# Shaping a nanobody against a DUF427 protein

The target, a DUF427 domain-containing protein from Aspergillaceae: MPRAQAKVGNHIIAETDSWKTVENNIYFPRTAIIDDSILQDSDRSTFCPWKGYASYWHLKVDGQTLENAVWYYREPYDAAADIKDHVAFCKSFVVLWFASGSEFLLYLTLYFGKTDSDKVEISHEP

The starting nanobody: QVQLVESGGGLVQAGGSLRLSCAASGRTSSIVLMGWFRQAPGKEREFVAVVDVGSGRTDYAHSVKGRFTISRDNAKNTVYLQMNSLKPEDTAVYYCAVLSFDYSSGYEPYWGQGTQVTVSS

Predicted starting complex, target first:
């Protein structure tokens, strides 16, 4: 069983035994995406002074397009070399499952705790 | 909109058992996760158990693993929490929770009103 999975609704779109964490975003290896046909190139690009230029994909799942739901750094700066060939997912549309551990419980707390005492906001962007 | 109705709470002696139920109604086809949280007086709400609607995968807080079992009736949009070998530290208000998914708005949580479980020593 993989240690982590990424899901859109009931659809598993990525799974992996390893990942990186940068600025509260989980980065899966690019090879973790199960079916590349769900990826659609996006014209969006954003800039981070220490990571470099982020590129984006839309996700096409179940006949729907989730715009800019995946981002990655094609040529990250040296300080972010660890996330080269990795992808991150927009938390608004993609939920992450971990086999066990505090990362999964933290993810559940973010979604289920967003009403009252929520100390952590869901991030949609790098 | 999803509405949740919990039942099954009560007073029980240490070592005893209870079964909680949570029935979901409304836009139940959008539910992707169902679970239980609990909150004891003066403490933060904490995760207890979850089931993934699509895969049936479950997970548990370490403090309840081996004693509590989450299950789901596929036909009824109802989730259960079987609580065995209860301890006084299990005393809390237990909340049913679901996570729904909609392609236009993304993930949204819904909560029940809670049911009191009291475990006497």
């Amino acid at each position: 069983m993989p240690r982590a999975q990424a899901k859109v609704g009931n659809h598993i779109i990525a799974e992996t035994d390893s990942w990186k964490t940068v600025e509260n975003n989980i980065y899966f290896p690019r090879t973790a995406i199960i079916d590349d046909s769900i990826l659609q190139d996006s014209d969006r690009s954003t800039f981070c002074p220490w990571k470099g230029y982020a590129s984006y994909w839309h996700l096409k799942v179940d006949g729907q397009t989730l715009e800019n739901a995946v981002w990655y750094y094609r040529e990250p700066y040296d300080a972010a070399a660890d996330i080269k060939d990795h992808v991150a997912f927009c938390k608004s549309f993609v939920v992450l499952w971990f086999a066990s551990g505090s990362e999964f419980l933290l993810y559940l707390t973010l979604y289920f705790g967003k009403t009252d005492s929520d100390k952590v906001e869901i991030s949609h962007e790098p | 909109q999803v509405q949740l109705v919990e039942s099954g709470g009560g007073l029980v002696q240490a070592g005893g058992s209870l079964r909680l139920s949570c029935a979901a109604s409304g836009r139940t086809s959008s539910i992707v996760l169902m679970g239980w949280f609990r909150q004891a007086p003066g403490k933060e709400r904490e995760f207890v158990a979850v089931v993934d609607v699509g895969s049936g995968r479950t997970d548990y807080a370490h403090s309840v693993k081996g004693r509590f079992t989450i299950s789901r009736d596929n036909a009824k949009n109802t989730v259960y929490l079987q609580m065995n070998s209860l301890k006084p530290e299990d005393t809390a208000v237990y909340y049913c929770a679901v996570l729904s998914f909609d392609y236009s708005s993304g993930y949204e949580p819904y909560w029940g009103q809670g049911t009191q479980v009291t475990v006497s020593s």

The target's site combines a hydrophobic helical face (Phe104, Leu108, Tyr111, Phe112), a strand bearing Val95 and Trp97, a loop around Ser92, and a polar edge at Lys7 and Asn10. Every structure and binding effect here is computed, not measured. Each round changes the running best, initially the starting nanobody.

## 1. What do R57W and E108D do?

Computed binding goes down. In CDR2, the binder's Trp57 lies against target Trp97 and Phe104 but loses arginine's hydrogen bonds to the Phe98 and Ala99 backbone. A new salt bridge from CDR3's Asp108 to target Lys119 apparently does not compensate.

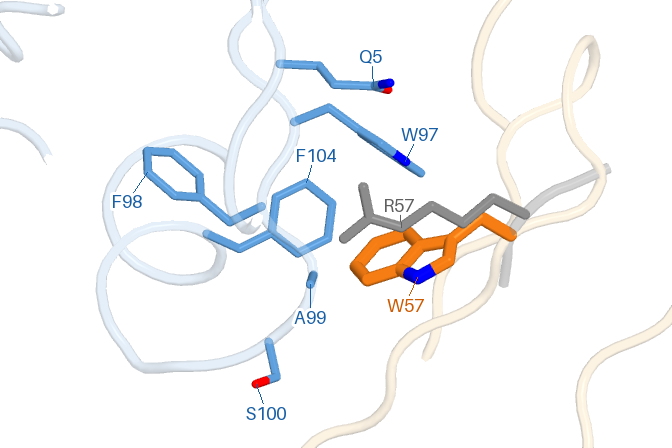
R57W, with the old side chain gray and the new orange, beside target Trp97, Phe98, Ala99 and Phe104 in blue. Only one of the repeated predictions is pictured each time, with dashes for its possible hydrogen bonds; some don't hold up in repeat predictions, and the text doesn't count them.

## 2. How do G54S, L99Y and P109G fare?

Predicted binding is reduced. Binder Ser54 hydrogen-bonds to target Asn10, and binder Tyr99 reaches target Val95. However, glycine gives up proline's contact with target Phe112 and may loosen CDR3.

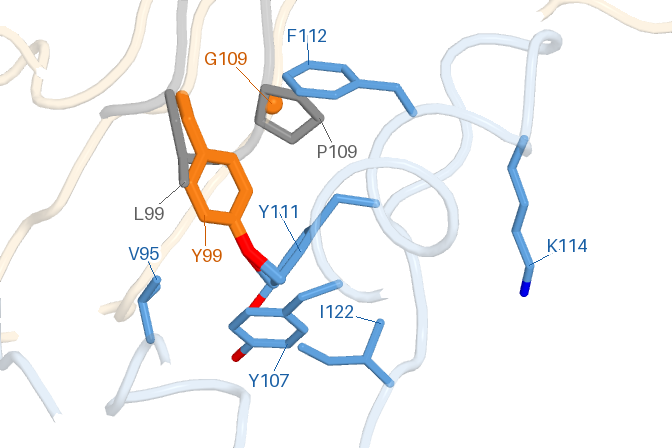
L99Y and P109G near target Val95, Tyr111 and Phe112.

## 3. What follows from G106S and E108A?

This CDR3 pair lowers computed binding. Serine sits more closely against target Ser92 and Phe93, while binder position 108 still has no lasting partner. Binder Val50 loses target Leu108, but the contacts offer no clear cause.

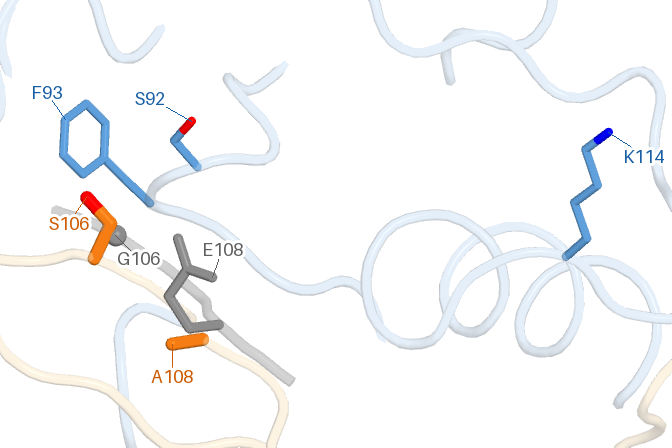
G106S and E108A with target Ser92, Phe93 and Lys114.

## 4. What about D52K with Y103L?

Predicted binding falls sharply, and the nanobody cannot be placed reliably. Binder Asp52 forms a salt bridge with target Lys7, so lysine there probably brings repulsion. Leucine may also cover target Val61, Asp62, Gln64 and Leu66 less well than tyrosine does.

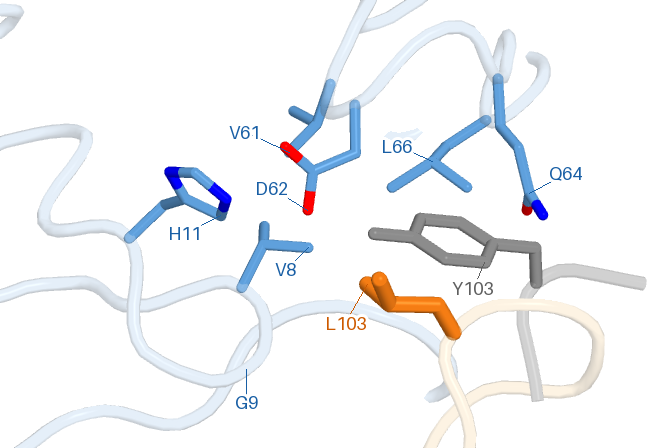
Y103L beside target Val61, Asp62, Gln64 and Leu66.

## 5. What happens with V50I and Y107L?

Computed binding goes up, and both changes enter the running best. The binder's larger Ile50 adds target Phe112 to its hydrophobic neighbours. Binder Leu107 loses tyrosine's hydrogen bonds to the target's Lys7 and Gly9 backbone, but its own backbone still bonds to target Ser92 and now reaches Lys114. Either change could be responsible.

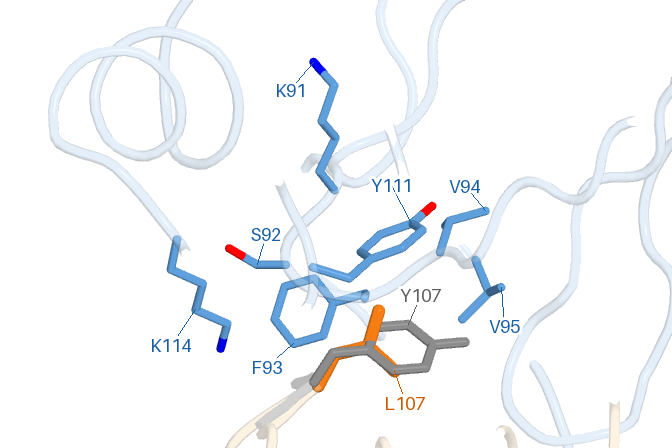
Y107L among target Ser92, Phe93, Val95, Tyr111 and Lys114.

## 6. Where do L99S and E108F lead?

Predicted binding is greatly reduced, with no dependable model of the complex. In the running best, Leu99 rests on target Tyr111 and Phe112, and Glu108 now pairs with target Lys114. Small, polar serine probably leaves those rings poorly covered, and phenylalanine cannot form the salt bridge.

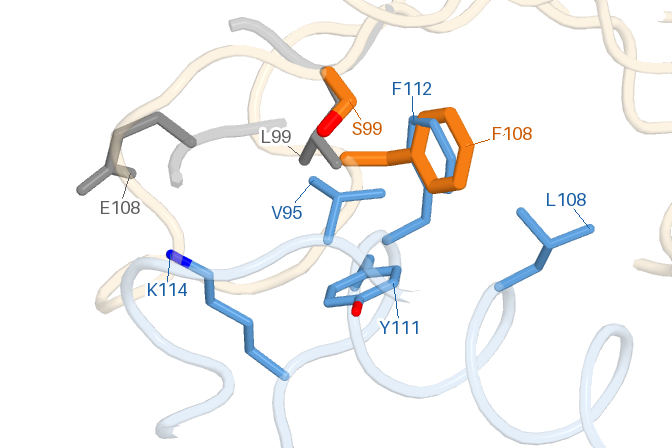
L99S and E108F laid onto the earlier pose, near target Tyr111, Phe112 and Lys114.

## 7. What do R57Y, D59R and E108S bring?

Predicted binding is improved, and all three carry forward. Where aspartate meets only target Phe104, the binder's long Arg59 also spans Trp97, Ala99 and Ser100 and hydrogen-bonds to the Phe98 backbone. That plausibly outweighs losing binder Arg57's bond to target Gln5 and the salt bridge to target Lys114.

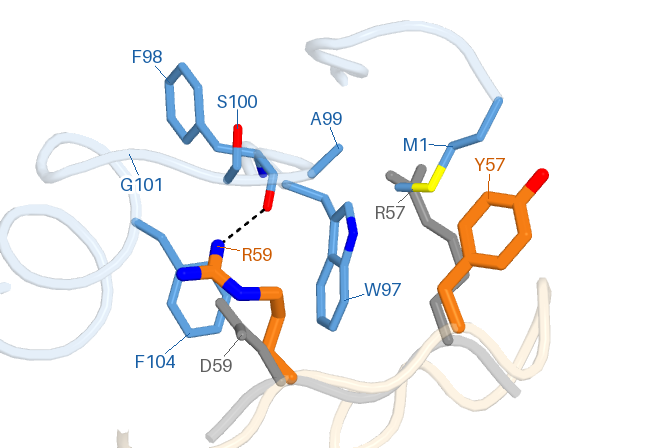
D59R and R57Y with target Met1, Trp97, Phe98 and Phe104.

## 8. How do R59K and L107Y compare?

Computed binding drops steeply. Binder Lys59 bonds to the target's Ala99 backbone but loses Trp97, Phe98 and Ser100, perhaps for want of arginine's broad, flat tip. Tyrosine regains its earlier hydrogen bonds, while binder Ile50 loses target Phe112.

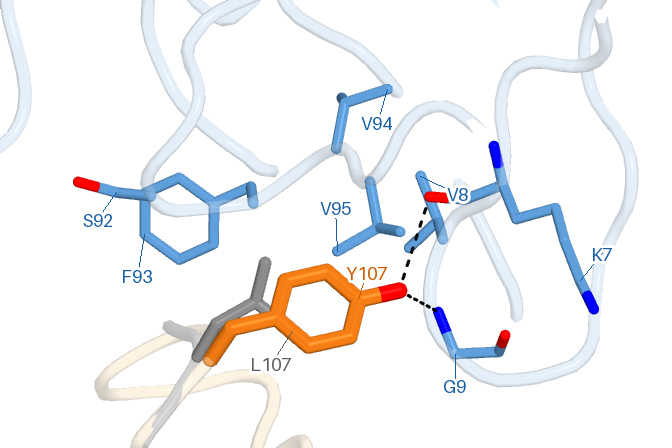
L107Y near target Lys7, Gly9, Ser92 and Val95.

## 9. What comes of R59N, D102E and L107M?

Predicted binding is much reduced. The binder's shorter Asn59 still bonds to the target backbone but covers less surface, and its Met107 loses target Ser92, Phe93 and Tyr111. Both losses may matter, whereas binder position 102 gives up only a faint touch on target Phe93.

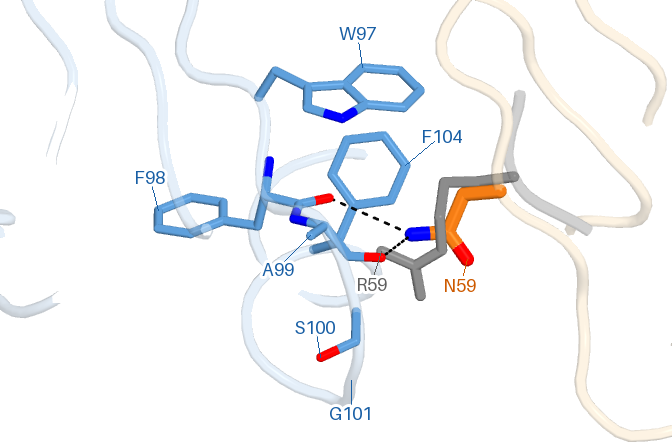
R59N beside target Trp97, Phe98, Ala99 and Phe104.

## 10. What is the effect of G54T and S55T?

Computed binding rises, and both CDR2 changes join the running best. Glycine offers just a backbone bond to target Asn10, whereas binder Thr54 hydrogen-bonds to target Lys7 and Asn10 and leans on Ile12. Binder Thr55 only grazes the target, so Thr54, with its hydroxyl and methyl groups, seems the likelier contributor.

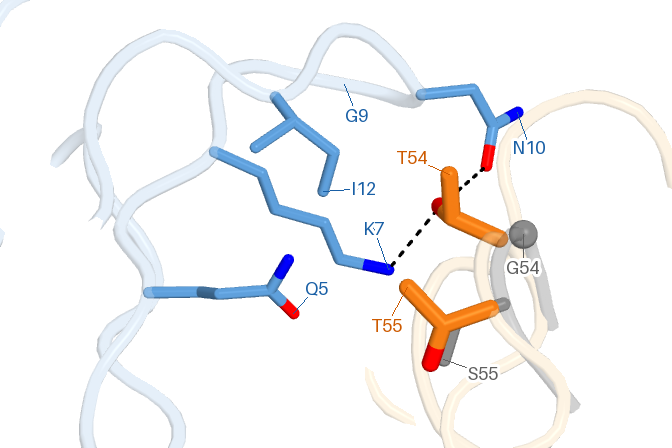
G54T and S55T with target Gln5, Lys7, Asn10 and Ile12.

## 11. How do Y57H, G106F and L107I turn out?

Predicted binding goes down a long way. Histidine loses tyrosine's contacts with target Met1 and Trp97, phenylalanine presses on target Ser92 and Phe93, and isoleucine misses target Tyr111. The nanobody also shifts, possibly to accommodate the added bulk in CDR3.

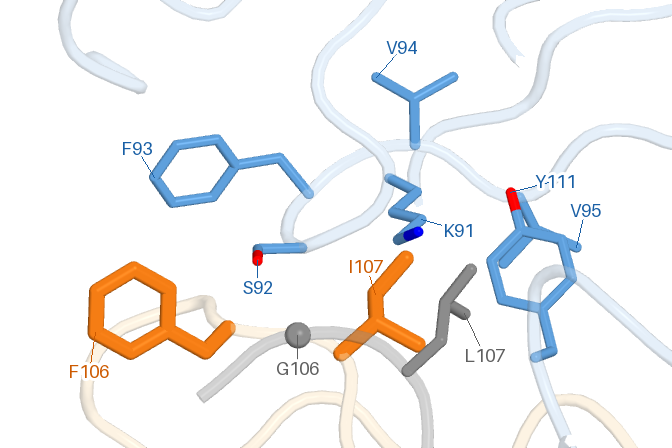
L107I and G106F near target Ser92, Phe93 and Tyr111.

## 12. What about V51L with L107A?

Predicted binding is about unchanged, and the running best stays. Binder position 51 hardly meets the target either way. Alanine sheds leucine's side-chain contacts but keeps the backbone bond to target Ser92 and adds one to Lys114, suggesting that the backbone matters more here.

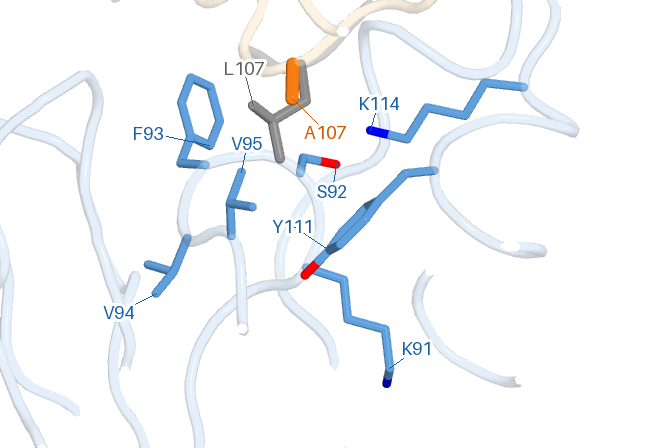
L107A among target Ser92, Val95, Tyr111 and Lys114.

## 13. What do I31T, I50E and F101N do?

Computed binding plunges, leaving no trustworthy placement. CDR1's Ile31 is peripheral, but binder Ile50 nestles among target Trp97, Phe104 and Phe112, where burying a charge is probably costly. Asparagine also removes the ring that covers target Val8, Gly9 and Phe93.

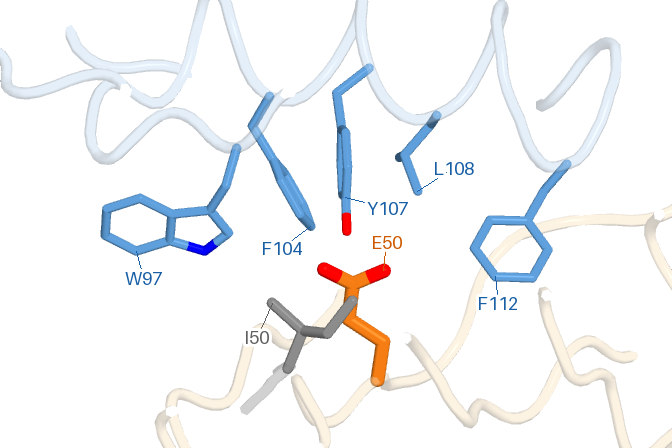
I50E beside target Trp97, Phe104, Leu108 and Phe112.

## 14. How do I50L and L99P fare?

The loss in predicted binding is large, and the complex's arrangement is uncertain. Proline may distort CDR3 where leucine meets target Tyr111 and Phe112. I50L is chemically milder, though its separate effect is unknown.

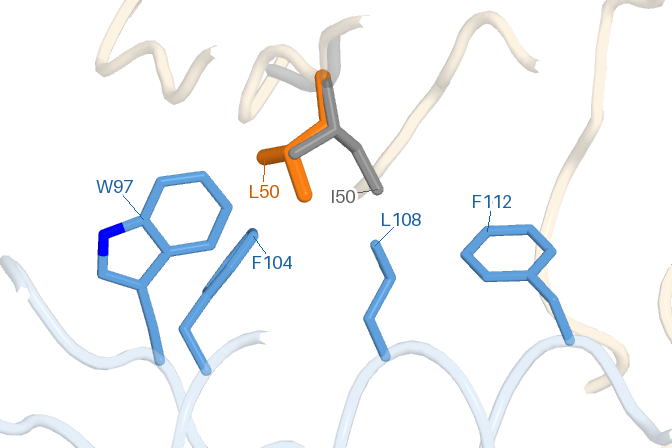
I50L laid onto the earlier pose, near target Trp97, Phe104 and Phe112.

## 15. What follows from T55S and R59D?

Computed binding goes down. Of arginine's target partners, aspartate keeps only Phe104, and its side chain cannot donate a bond to the target backbone. That probably matters more than losing threonine's light brush with target Gln5 and Ile12.

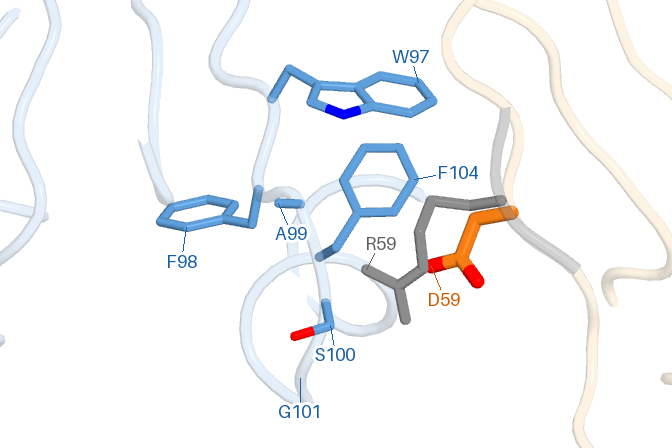
R59D with target Trp97, Phe98, Ala99 and Phe104.

## 16. Where do T55D and A97V lead?

Predicted binding is sharply reduced, although binder Asp55 gains a salt bridge to target Lys7. Binder Val97 still meets target Phe112, but binder Val32, Phe47 and Ile50 all lose contacts. The larger valine may crowd the hydrophobic core, or the new charge may disturb CDR2.

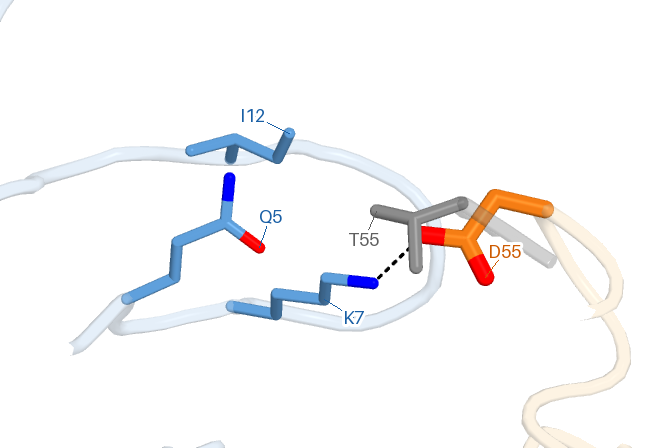
T55D near target Gln5, Lys7 and Ile12.

## 17. What happens with Y57R and S104R?

Computed binding holds roughly level, so neither change is kept. Binder Arg57 retains target Met1 and Trp97 and adds hydrogen bonds to Gln5 and the Pro2 backbone, which may merely replace bonds to water. Binder position 104 still only skims target Phe93.

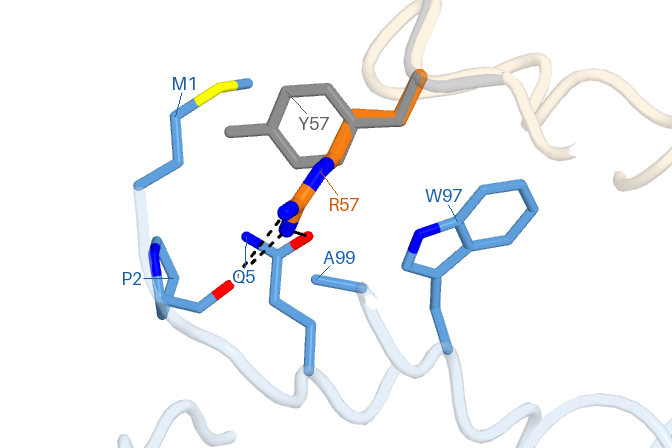
Y57R beside target Met1, Pro2, Gln5 and Trp97.

## 18. What comes of R59D and L107Y?

Predicted binding falls heavily. Binder Asp59 loses target Ala99, Ser100 and the Phe98 backbone bond. Tyrosine again bonds to the target's Lys7 and Gly9 backbone, yet binder Val32, Phe37 and Phe47 lose contacts, hinting that its ring is awkward to accommodate.

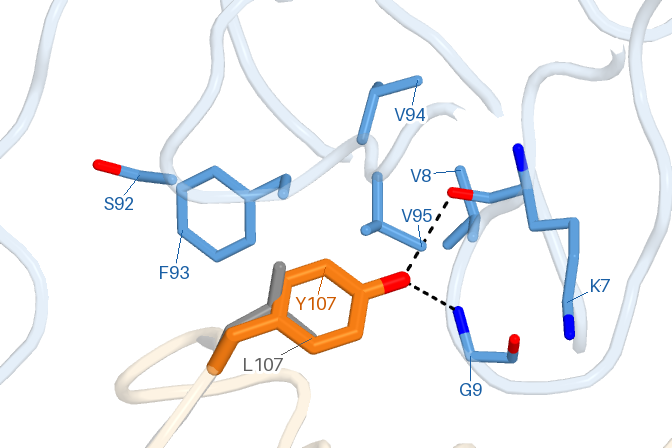
L107Y with target Lys7, Gly9, Ser92 and Phe93.

## What this target wants

The overall best comes from round 10 and carries V50I, G54T, S55T, R57Y, D59R, Y107L and E108S. Its predicted binding is greatly improved over the start, and its interface is modelled with confidence.

Its sequence: QVQLVESGGGLVQAGGSLRLSCAASGRTSSIVLMGWFRQAPGKEREFVAIVDVTTGYTRYAHSVKGRFTISRDNAKNTVYLQMNSLKPEDTAVYYCAVLSFDYSSGLSPYWGQGTQVTVSS

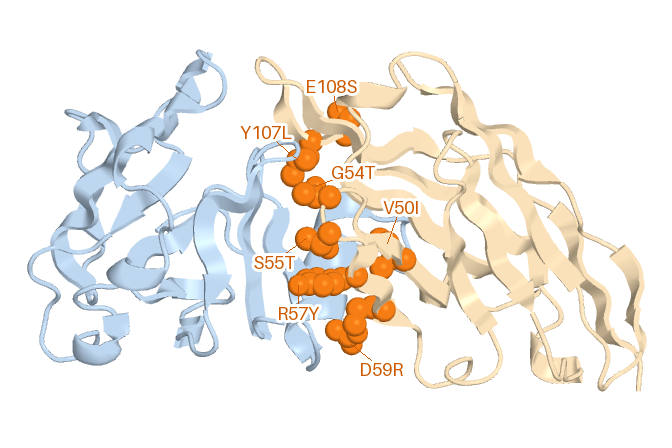
The whole final complex, target pale blue and binder pale orange, with side chains that differ from the start as orange spheres.

The predictions favor hydrophobic cover for the target's helical face, supplied by binder Phe37, Phe47, Ile50, Leu99, Pro109, Trp111 and a small Ala97. The binder's aromatic Phe101 and Tyr103 extend that cover around target Val8.

In CDR2, they favor acidic Asp52 facing target Lys7, a small hydrogen-bonding Thr54, and a long Arg59 reaching the target backbone. At binder position 107, leucine or alanine appears suitable, with the backbone bond to target Ser92 intact.

They disfavor designs that put charge, polar groups or proline into the binder's hydrophobic patch, reverse the charge of its Asp52, or replace its Arg59. Because the changes come in groups, these preferences are inferences, and an extra hydrogen bond or salt bridge does not guarantee better predicted binding.